Interviewer: Which surface of the target does this antibody Fv cover?

Designer: A mostly helical face, with adjoining loops, of a Streptomyces N-terminal phage integrase SAM-like domain-containing protein. The structures and outcomes here are all computed, and no binding has been measured.

Interviewer: Here are the sequences, numbered sequentially along each chain.

Target: MRAGVDDGTYVNPKAGAIRVSELVTLWLDGQTFDNRRTYQRHEQRIRLHVVPTPLGKMRVKDVSASALRDWLRGQRELLEDSTLRLVFNNLQSAFDLAVDDELIRKNPCHLRAV

Starting Fv: VH: QVQLQQSGADLVRPGASVKLSCTASGFTSPNTYFHWVKQRPEQGLEWIGRIFLAKGTTKYAPKFQDKATLTADTSSNTAYLQLSSLTSEDTAVYYCGRGYLYISWGQGTTLTVSS VL: DIVMTQSQKLMSTSVGDRVSITCKASQIVTLPLAWYQQKPGQSPKPLIYLISARATGVPDRFTGSGSGTDFTLTINNVQSDDLADYFCLQSKNGRVTFGAGTKLELK

Structure prediction before any mutation:
Amino acid sequence: MRAGVDDGTYVNPKAGAIRVSELVTLWLDGQTFDNRRTYQRHEQRIRLHVVPTPLGKMRVKDVSASALRDWLRGQRELLEDSTLRLVFNNLQSAFDLAVDDELIRKNPCHLRAV
Amino acid sequence: QVQLQQSGADLVRPGASVKLSCTASGFTSPNTYFHWVKQRPEQGLEWIGRIFLAKGTTKYAPKFQDKATLTADTSSNTAYLQLSSLTSEDTAVYYCGRGYLYISWGQGTTLTVSS
Amino acid sequence: DIVMTQSQKLMSTSVGDRVSITCKASQIVTLPLAWYQQKPGQSPKPLIYLISARATGVPDRFTGSGSGTDFTLTINNVQSDDLADYFCLQSKNGRVTFGAGTKLELK
């Protein structure tokens, strides 16, 4: 639609269109770890418990509290509570960066009932 | 939108040290990175390093590991670049940037190192 | 460090043309690739991030594309206001490197 594209004020509506799996992987790549083993543990947890899930495949801008609750419910059947907390904290930190980088307006991990 | 204000231009002698500052205002969060970049006339941009504001953890480009020190003050949303043992090669404009994937840049600080 | 190579240091163009500025990485860069515009005496301004997402206020005649090691900034219908230096930037592993820049000037 040519009429919907104005004279240089157009904002790409895909700013938050990257997938959750891509966001959390980019977040991980930016972190400073003391050693390679710590990095590998975080990478493994993300690769196994975020990337292949419905949440991991969602666009960052589309993530809701209910999507996070569904993910938590599903992963609770697979993970010890302490491990699930670590993965959730990683997701929360990744979404915090997305808010700061203006990919989304609110961190869905901070919404009520999550 | 976040705005970045850098400290004013500075003229210093060789061998001295200088500390440049960059303050973020507007809606800000400590869960962000501040970057420092050097640009000499007719040359490209060189990344010096970055600091994660909330924890103070840093990464440096190898060229600058012995030249630059990055620090931050979470309470004032301010990042600092300290440059040591200044030479004429340090004469440049220094930019601070804020963010990770989408970086917003400050106005720049001109540093002149002259006898 | 990942070396970013912009093989064209200077490109001459005319208003209304389509220009493609290229950037080649020495290693694979998956997503954290950006393009910046800089005019004389000004700070760099973001154009493109995540390979193809336009920054706020950037007109749609600026497009980014590419994958792996090969990336392109395309400017359609060049305007006189687009005459500037253009830099690619990668941030894989939280370490930033810039291309040397491509200056776009009028024929």

Should heavy-chain glycine 99 to valine bind worse than this starting baseline?

Designer: Yes, it is predicted to be far worse. This CDR-H3 glycine only grazes target Asp100 and Asp101, and the valine mutant has no reliable pose. A branched side chain may not fit.

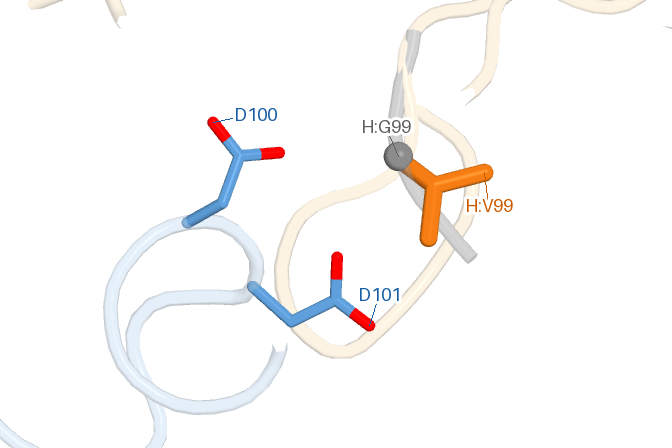
Heavy-chain glycine 99 to valine is overlaid on the earlier pose by target Asp100 and Asp101, with the old side chain gray, the new orange and target residues blue. The close-ups each come from a single predicted structure, whose polar contacts are dashed; the text counts only contacts that most of the models share.

Interviewer: Would heavy-chain glycine 99 to lysine be an upgrade?

Designer: No, a large predicted downgrade. Lysine could in principle pair with those target aspartates, but the model finds no convincing placement for the Fv.

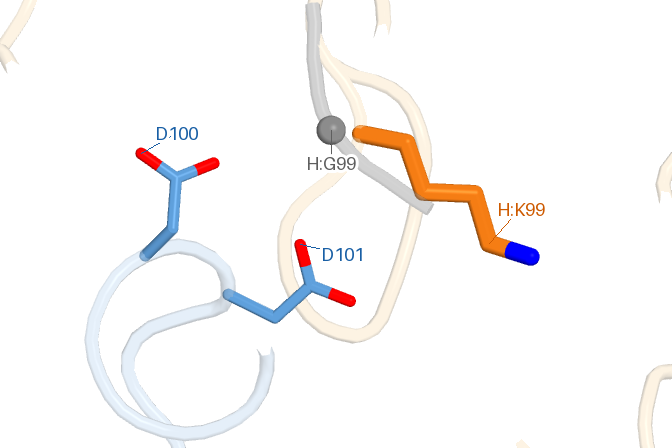
Heavy-chain glycine 99 to lysine is overlaid on the earlier pose by target Asp100 and Asp101.

Interviewer: Heavy-chain leucine 101 to proline: gain, loss or no real change?

Designer: A large predicted loss. This CDR-H3 leucine rests on target Leu26, and its backbone hydrogen-bonds to target Asp101. Proline lacks an amide hydrogen and stiffens the loop, which may explain why no dependable pose emerges.

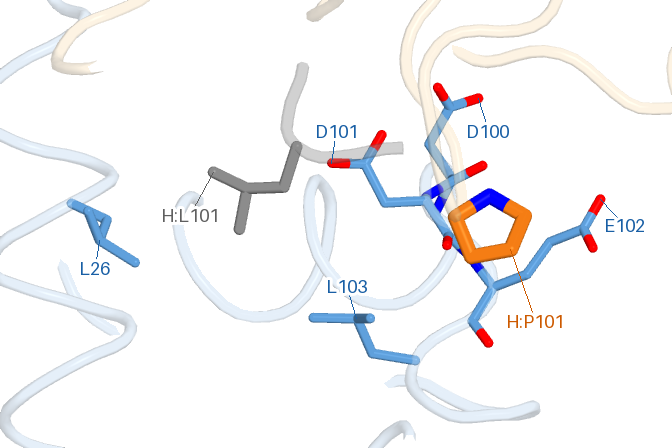
Heavy-chain leucine 101 to proline is overlaid on the earlier pose by target Leu26, Asp100, Asp101 and Leu103.

Interviewer: Would light-chain glycine 94 to lysine be a gain or a loss?

Designer: A large computed loss. The CDR-L3 glycine skims target Asp29 and Gly30. Lysine presses on target Gly30 and bonds to the target Gln31 backbone, but the pose shifts. Heavy-chain Tyr33 loses target Gln31 and Leu97, and heavy-chain Arg50 loses its bond to target Gly30, probably outweighing the additions.

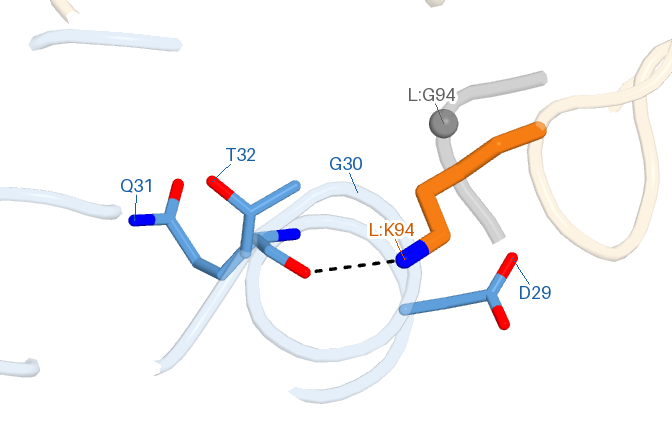
Light-chain glycine 94 to lysine is shown with target Asp29, Gly30, Gln31 and Thr32.

Interviewer: Evaluate heavy-chain glycine 99 to arginine: better, worse or equivalent?

Designer: Far worse in the model, again without a trustworthy pose. Since valine and lysine fare likewise, I infer that the loop needs glycine's smallness or backbone freedom.

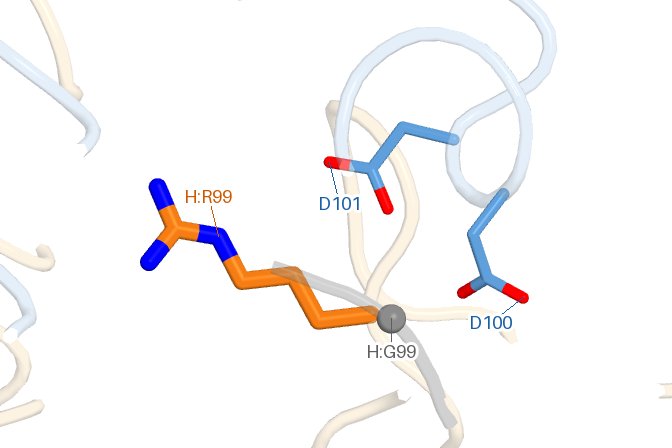
Heavy-chain glycine 99 to arginine is overlaid on the earlier pose by target Asp100 and Asp101.

Interviewer: Does heavy-chain tyrosine 100 to phenylalanine make a weaker binder?

Designer: Not weaker; it is predicted to be stronger and becomes the baseline. The CDR-H3 tyrosine touches target Leu26 and Gly30 and hydrogen-bonds to their backbones. Phenylalanine gives up those bonds and nestles against target Leu26, Trp27 and Leu97, keeping its backbone bond to target Asp101. Losing the hydroxyl apparently lets the ring settle into this hydrophobic patch.

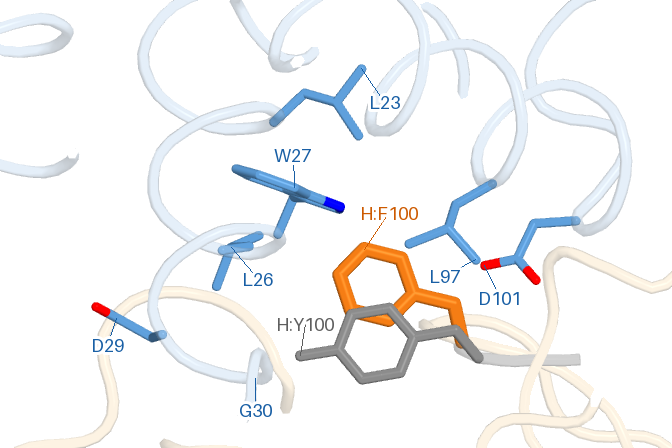
Heavy-chain tyrosine 100 to phenylalanine is shown with target Leu26, Trp27, Gly30 and Leu97.

Interviewer: Should heavy-chain tyrosine 102 to proline bind worse than the new baseline?

Designer: Yes, far worse by prediction. This CDR-H3 tyrosine lies against target Asp101 and bonds to it through its backbone. Proline holds no lasting contact, and heavy-chain Leu101 leaves target Leu26, suggesting a distorted loop.

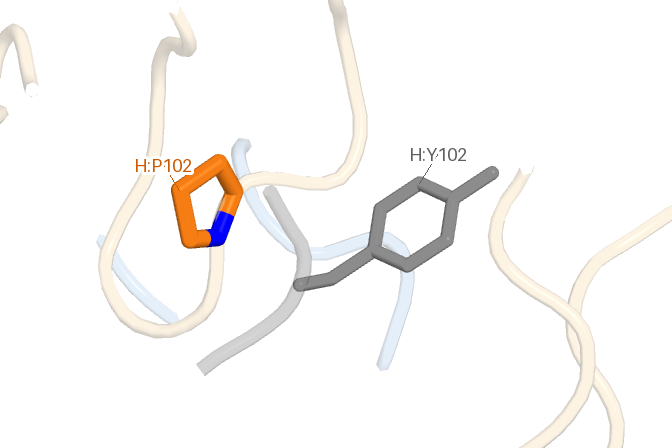
Heavy-chain tyrosine 102 to proline is shown with the old binder laid onto the new pose.

Interviewer: Suppose we swap heavy-chain tyrosine 33 to threonine. An upgrade?

Designer: No, a steep modelled downgrade. The CDR-H1 tyrosine hydrogen-bonds to target Gln31 and leans on target Leu97. Threonine, probably too short, just brushes target Leu97 and Asp100. The pose moves, and new bonds to target Asp100 elsewhere do not compensate.

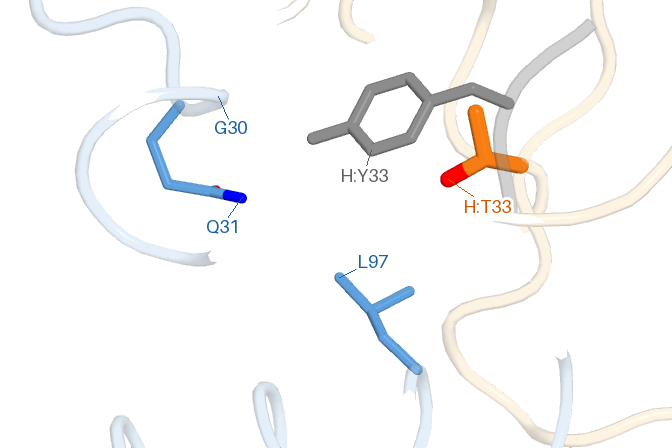
Heavy-chain tyrosine 33 to threonine is shown with target Gly30, Gln31 and Leu97.

Interviewer: Say we engineer heavy-chain threonine 32 to isoleucine. Gain, loss or no change?

Designer: A predicted gain, so it joins the baseline. This CDR-H1 position loses its hydrogen bond to target Asp100 but still sits against it. Heavy-chain Phe27 now meets target Asp96, Val99 and Asp100. That wider packing may outweigh the lost bond and some loosened CDR-H3 contacts.

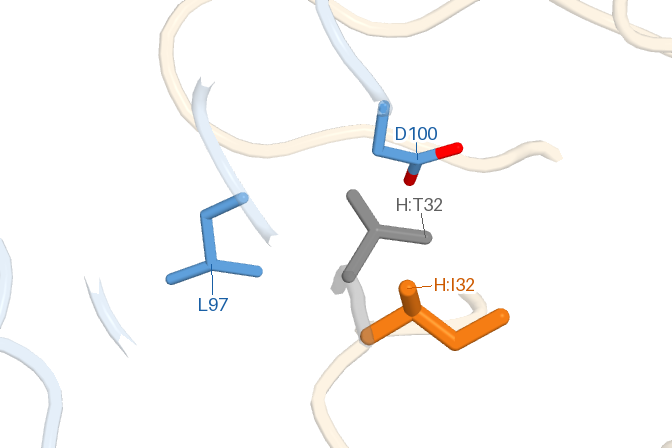
Heavy-chain threonine 32 to isoleucine is shown with target Leu97 and Asp100.

Interviewer: Is heavy-chain phenylalanine 100 to serine a gain or a loss?

Designer: A predicted loss. Serine adds a hydrogen bond to target Asp101 but abandons target Leu23, Leu26, Trp27 and Leu97. One polar bond seems poor payment for that hydrophobic packing.

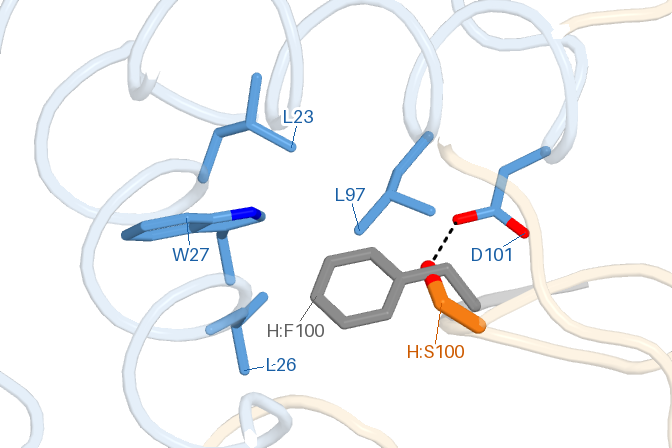
Heavy-chain phenylalanine 100 to serine is shown with target Leu23, Leu26, Trp27, Leu97 and Asp101.

Interviewer: Evaluate heavy-chain tyrosine 102 to tryptophan.

Designer: Equivalent in the model, so tyrosine stays. Both rings lie against target Asp101 and bond to its backbone, and the extra bulk appears to add little.

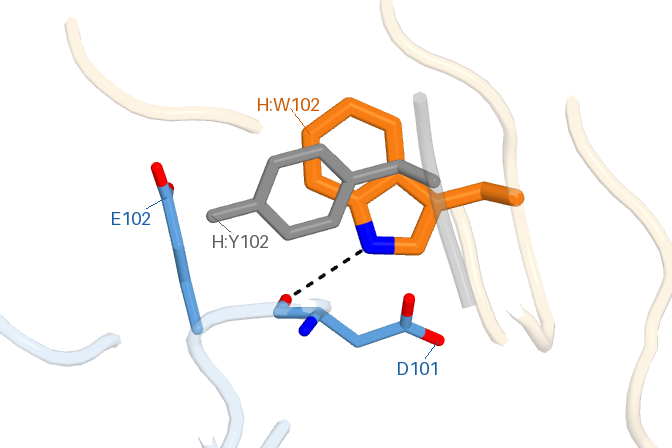
Heavy-chain tyrosine 102 to tryptophan is shown with target Asp101 and Glu102.

Interviewer: Does heavy-chain tyrosine 102 to lysine weaken binding?

Designer: It is expected to strengthen it, and this mutant becomes the baseline. Lysine keeps both contacts with target Asp101 and adds a salt bridge to target Glu102. Positive charge plausibly suits this acidic edge, though new heavy-chain bonds, from Asn31 to target Ser93 and Arg50 to target Thr32, may contribute.

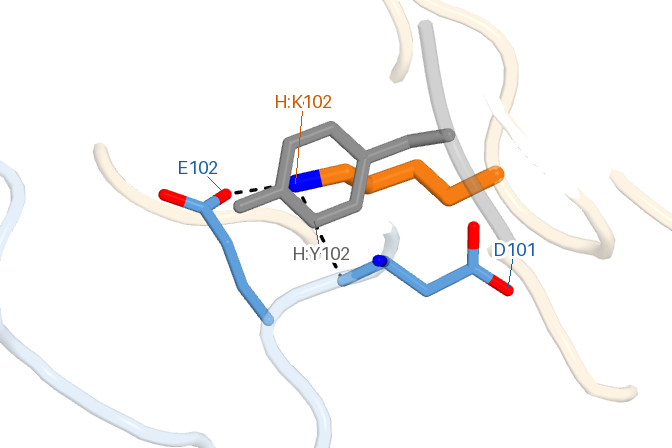
Heavy-chain tyrosine 102 to lysine is shown with target Asp101 and Glu102.

Interviewer: Should heavy-chain phenylalanine 27 to leucine bind worse?

Designer: No, about the same by prediction, and it is not kept. The CDR-H1 ring covers target Asp96, Val99 and Asp100, whereas leucine scarcely reaches the last. The contacts don't explain the tie, which cautions against crediting this ring for the isoleucine's gain.

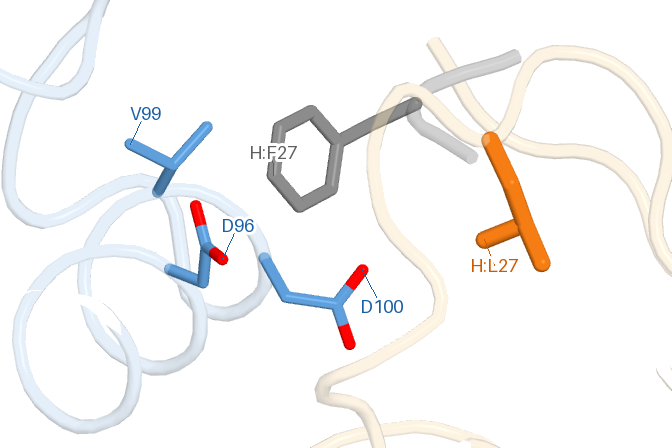
Heavy-chain phenylalanine 27 to leucine is shown with target Asp96, Val99 and Asp100.

Interviewer: Would light-chain alanine 53 to glutamine be an upgrade?

Designer: More of a wash, as computed, so alanine stays. Both touch target Ala15 from CDR-L2. Glutamine adds a bond to the target Gly16 backbone, perhaps too exposed to matter.

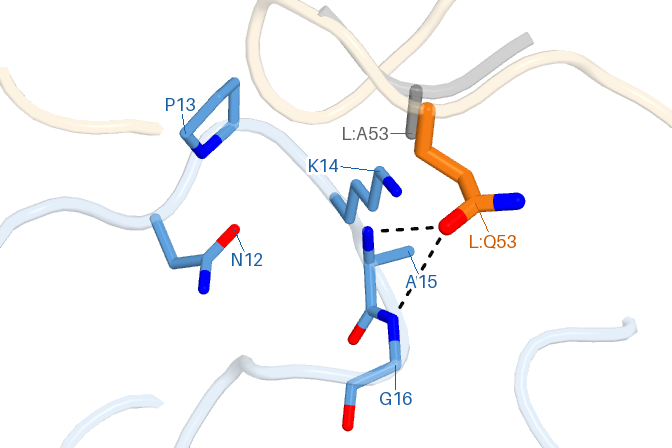
Light-chain alanine 53 to glutamine is shown with target Lys14, Ala15 and Gly16.

Interviewer: Heavy-chain phenylalanine 100 to glycine: gain, loss or no real change?

Designer: A large predicted loss. The backbone bond to target Asp101 survives, but the packing against target Leu26, Trp27 and Leu97 vanishes. As with serine, the vacated patch is the likely cause.

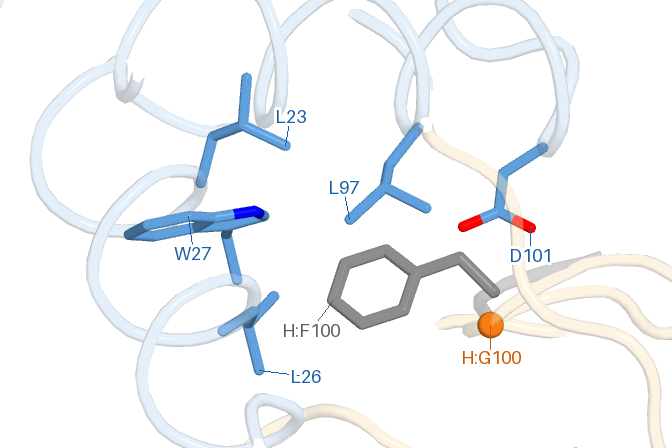
Heavy-chain phenylalanine 100 to glycine is shown with target Leu26, Trp27, Leu97 and Asp101.

Interviewer: Would light-chain tyrosine 49 to arginine be a gain or a loss?

Designer: Neither, the model says, so this framework tyrosine stays. It bonds to the target Asp101 backbone and touches target Leu103. Arginine trades that packing for an added bond to the target Glu102 backbone, while heavy-chain Lys102 loses its bond to target Asp101. The changes seem to cancel.

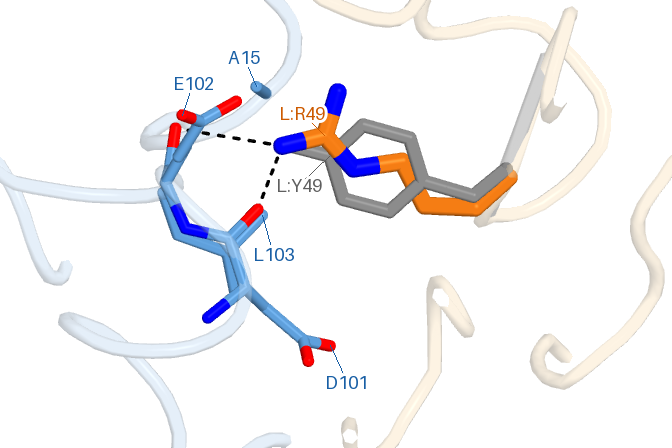
Light-chain tyrosine 49 to arginine is shown with target Asp101, Glu102 and Leu103.

Interviewer: Which design comes out best?

Designer: The one with three heavy-chain replacements: threonine 32 to isoleucine, tyrosine 100 to phenylalanine and tyrosine 102 to lysine. It is predicted to bind far better than the start, with a confidently modelled interface.

Final Fv: VH: QVQLQQSGADLVRPGASVKLSCTASGFTSPNIYFHWVKQRPEQGLEWIGRIFLAKGTTKYAPKFQDKATLTADTSSNTAYLQLSSLTSEDTAVYYCGRGFLKISWGQGTTLTVSS VL: DIVMTQSQKLMSTSVGDRVSITCKASQIVTLPLAWYQQKPGQSPKPLIYLISARATGVPDRFTGSGSGTDFTLTINNVQSDDLADYFCLQSKNGRVTFGAGTKLELK

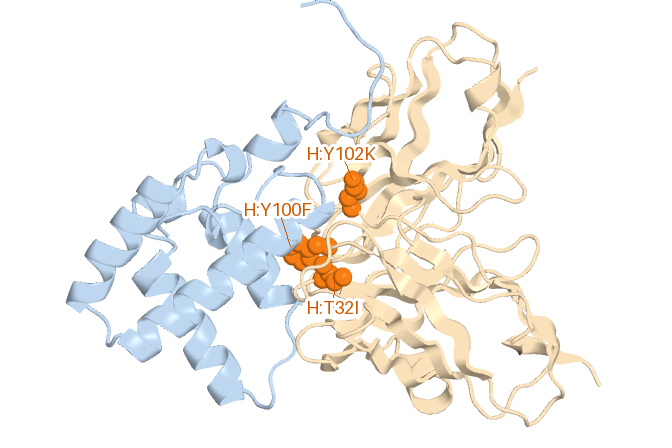
The whole final complex shows the target pale blue, the binder pale orange and the changed side chains as orange spheres.

Interviewer: What does this target want from a binder?

Designer: The predictions favor a hydrophobic ring at heavy-chain 100 against target Leu26, Trp27 and Leu97, with heavy-chain Tyr33 alongside and isoleucine at heavy-chain 32. The target's acidic stretch suits heavy-chain Arg98 at Asp100, CDR-H3 backbone bonds at Asp101 and heavy-chain Lys102 at Glu102. Heavy-chain 27 and light-chain 49 and 53 tolerate the replacements tried. The predictions argue against proline at heavy-chain 101 or 102, small residues at heavy-chain 33 or 100, and bulk in place of heavy-chain Gly99 or light-chain Gly94, even when its charge looks complementary.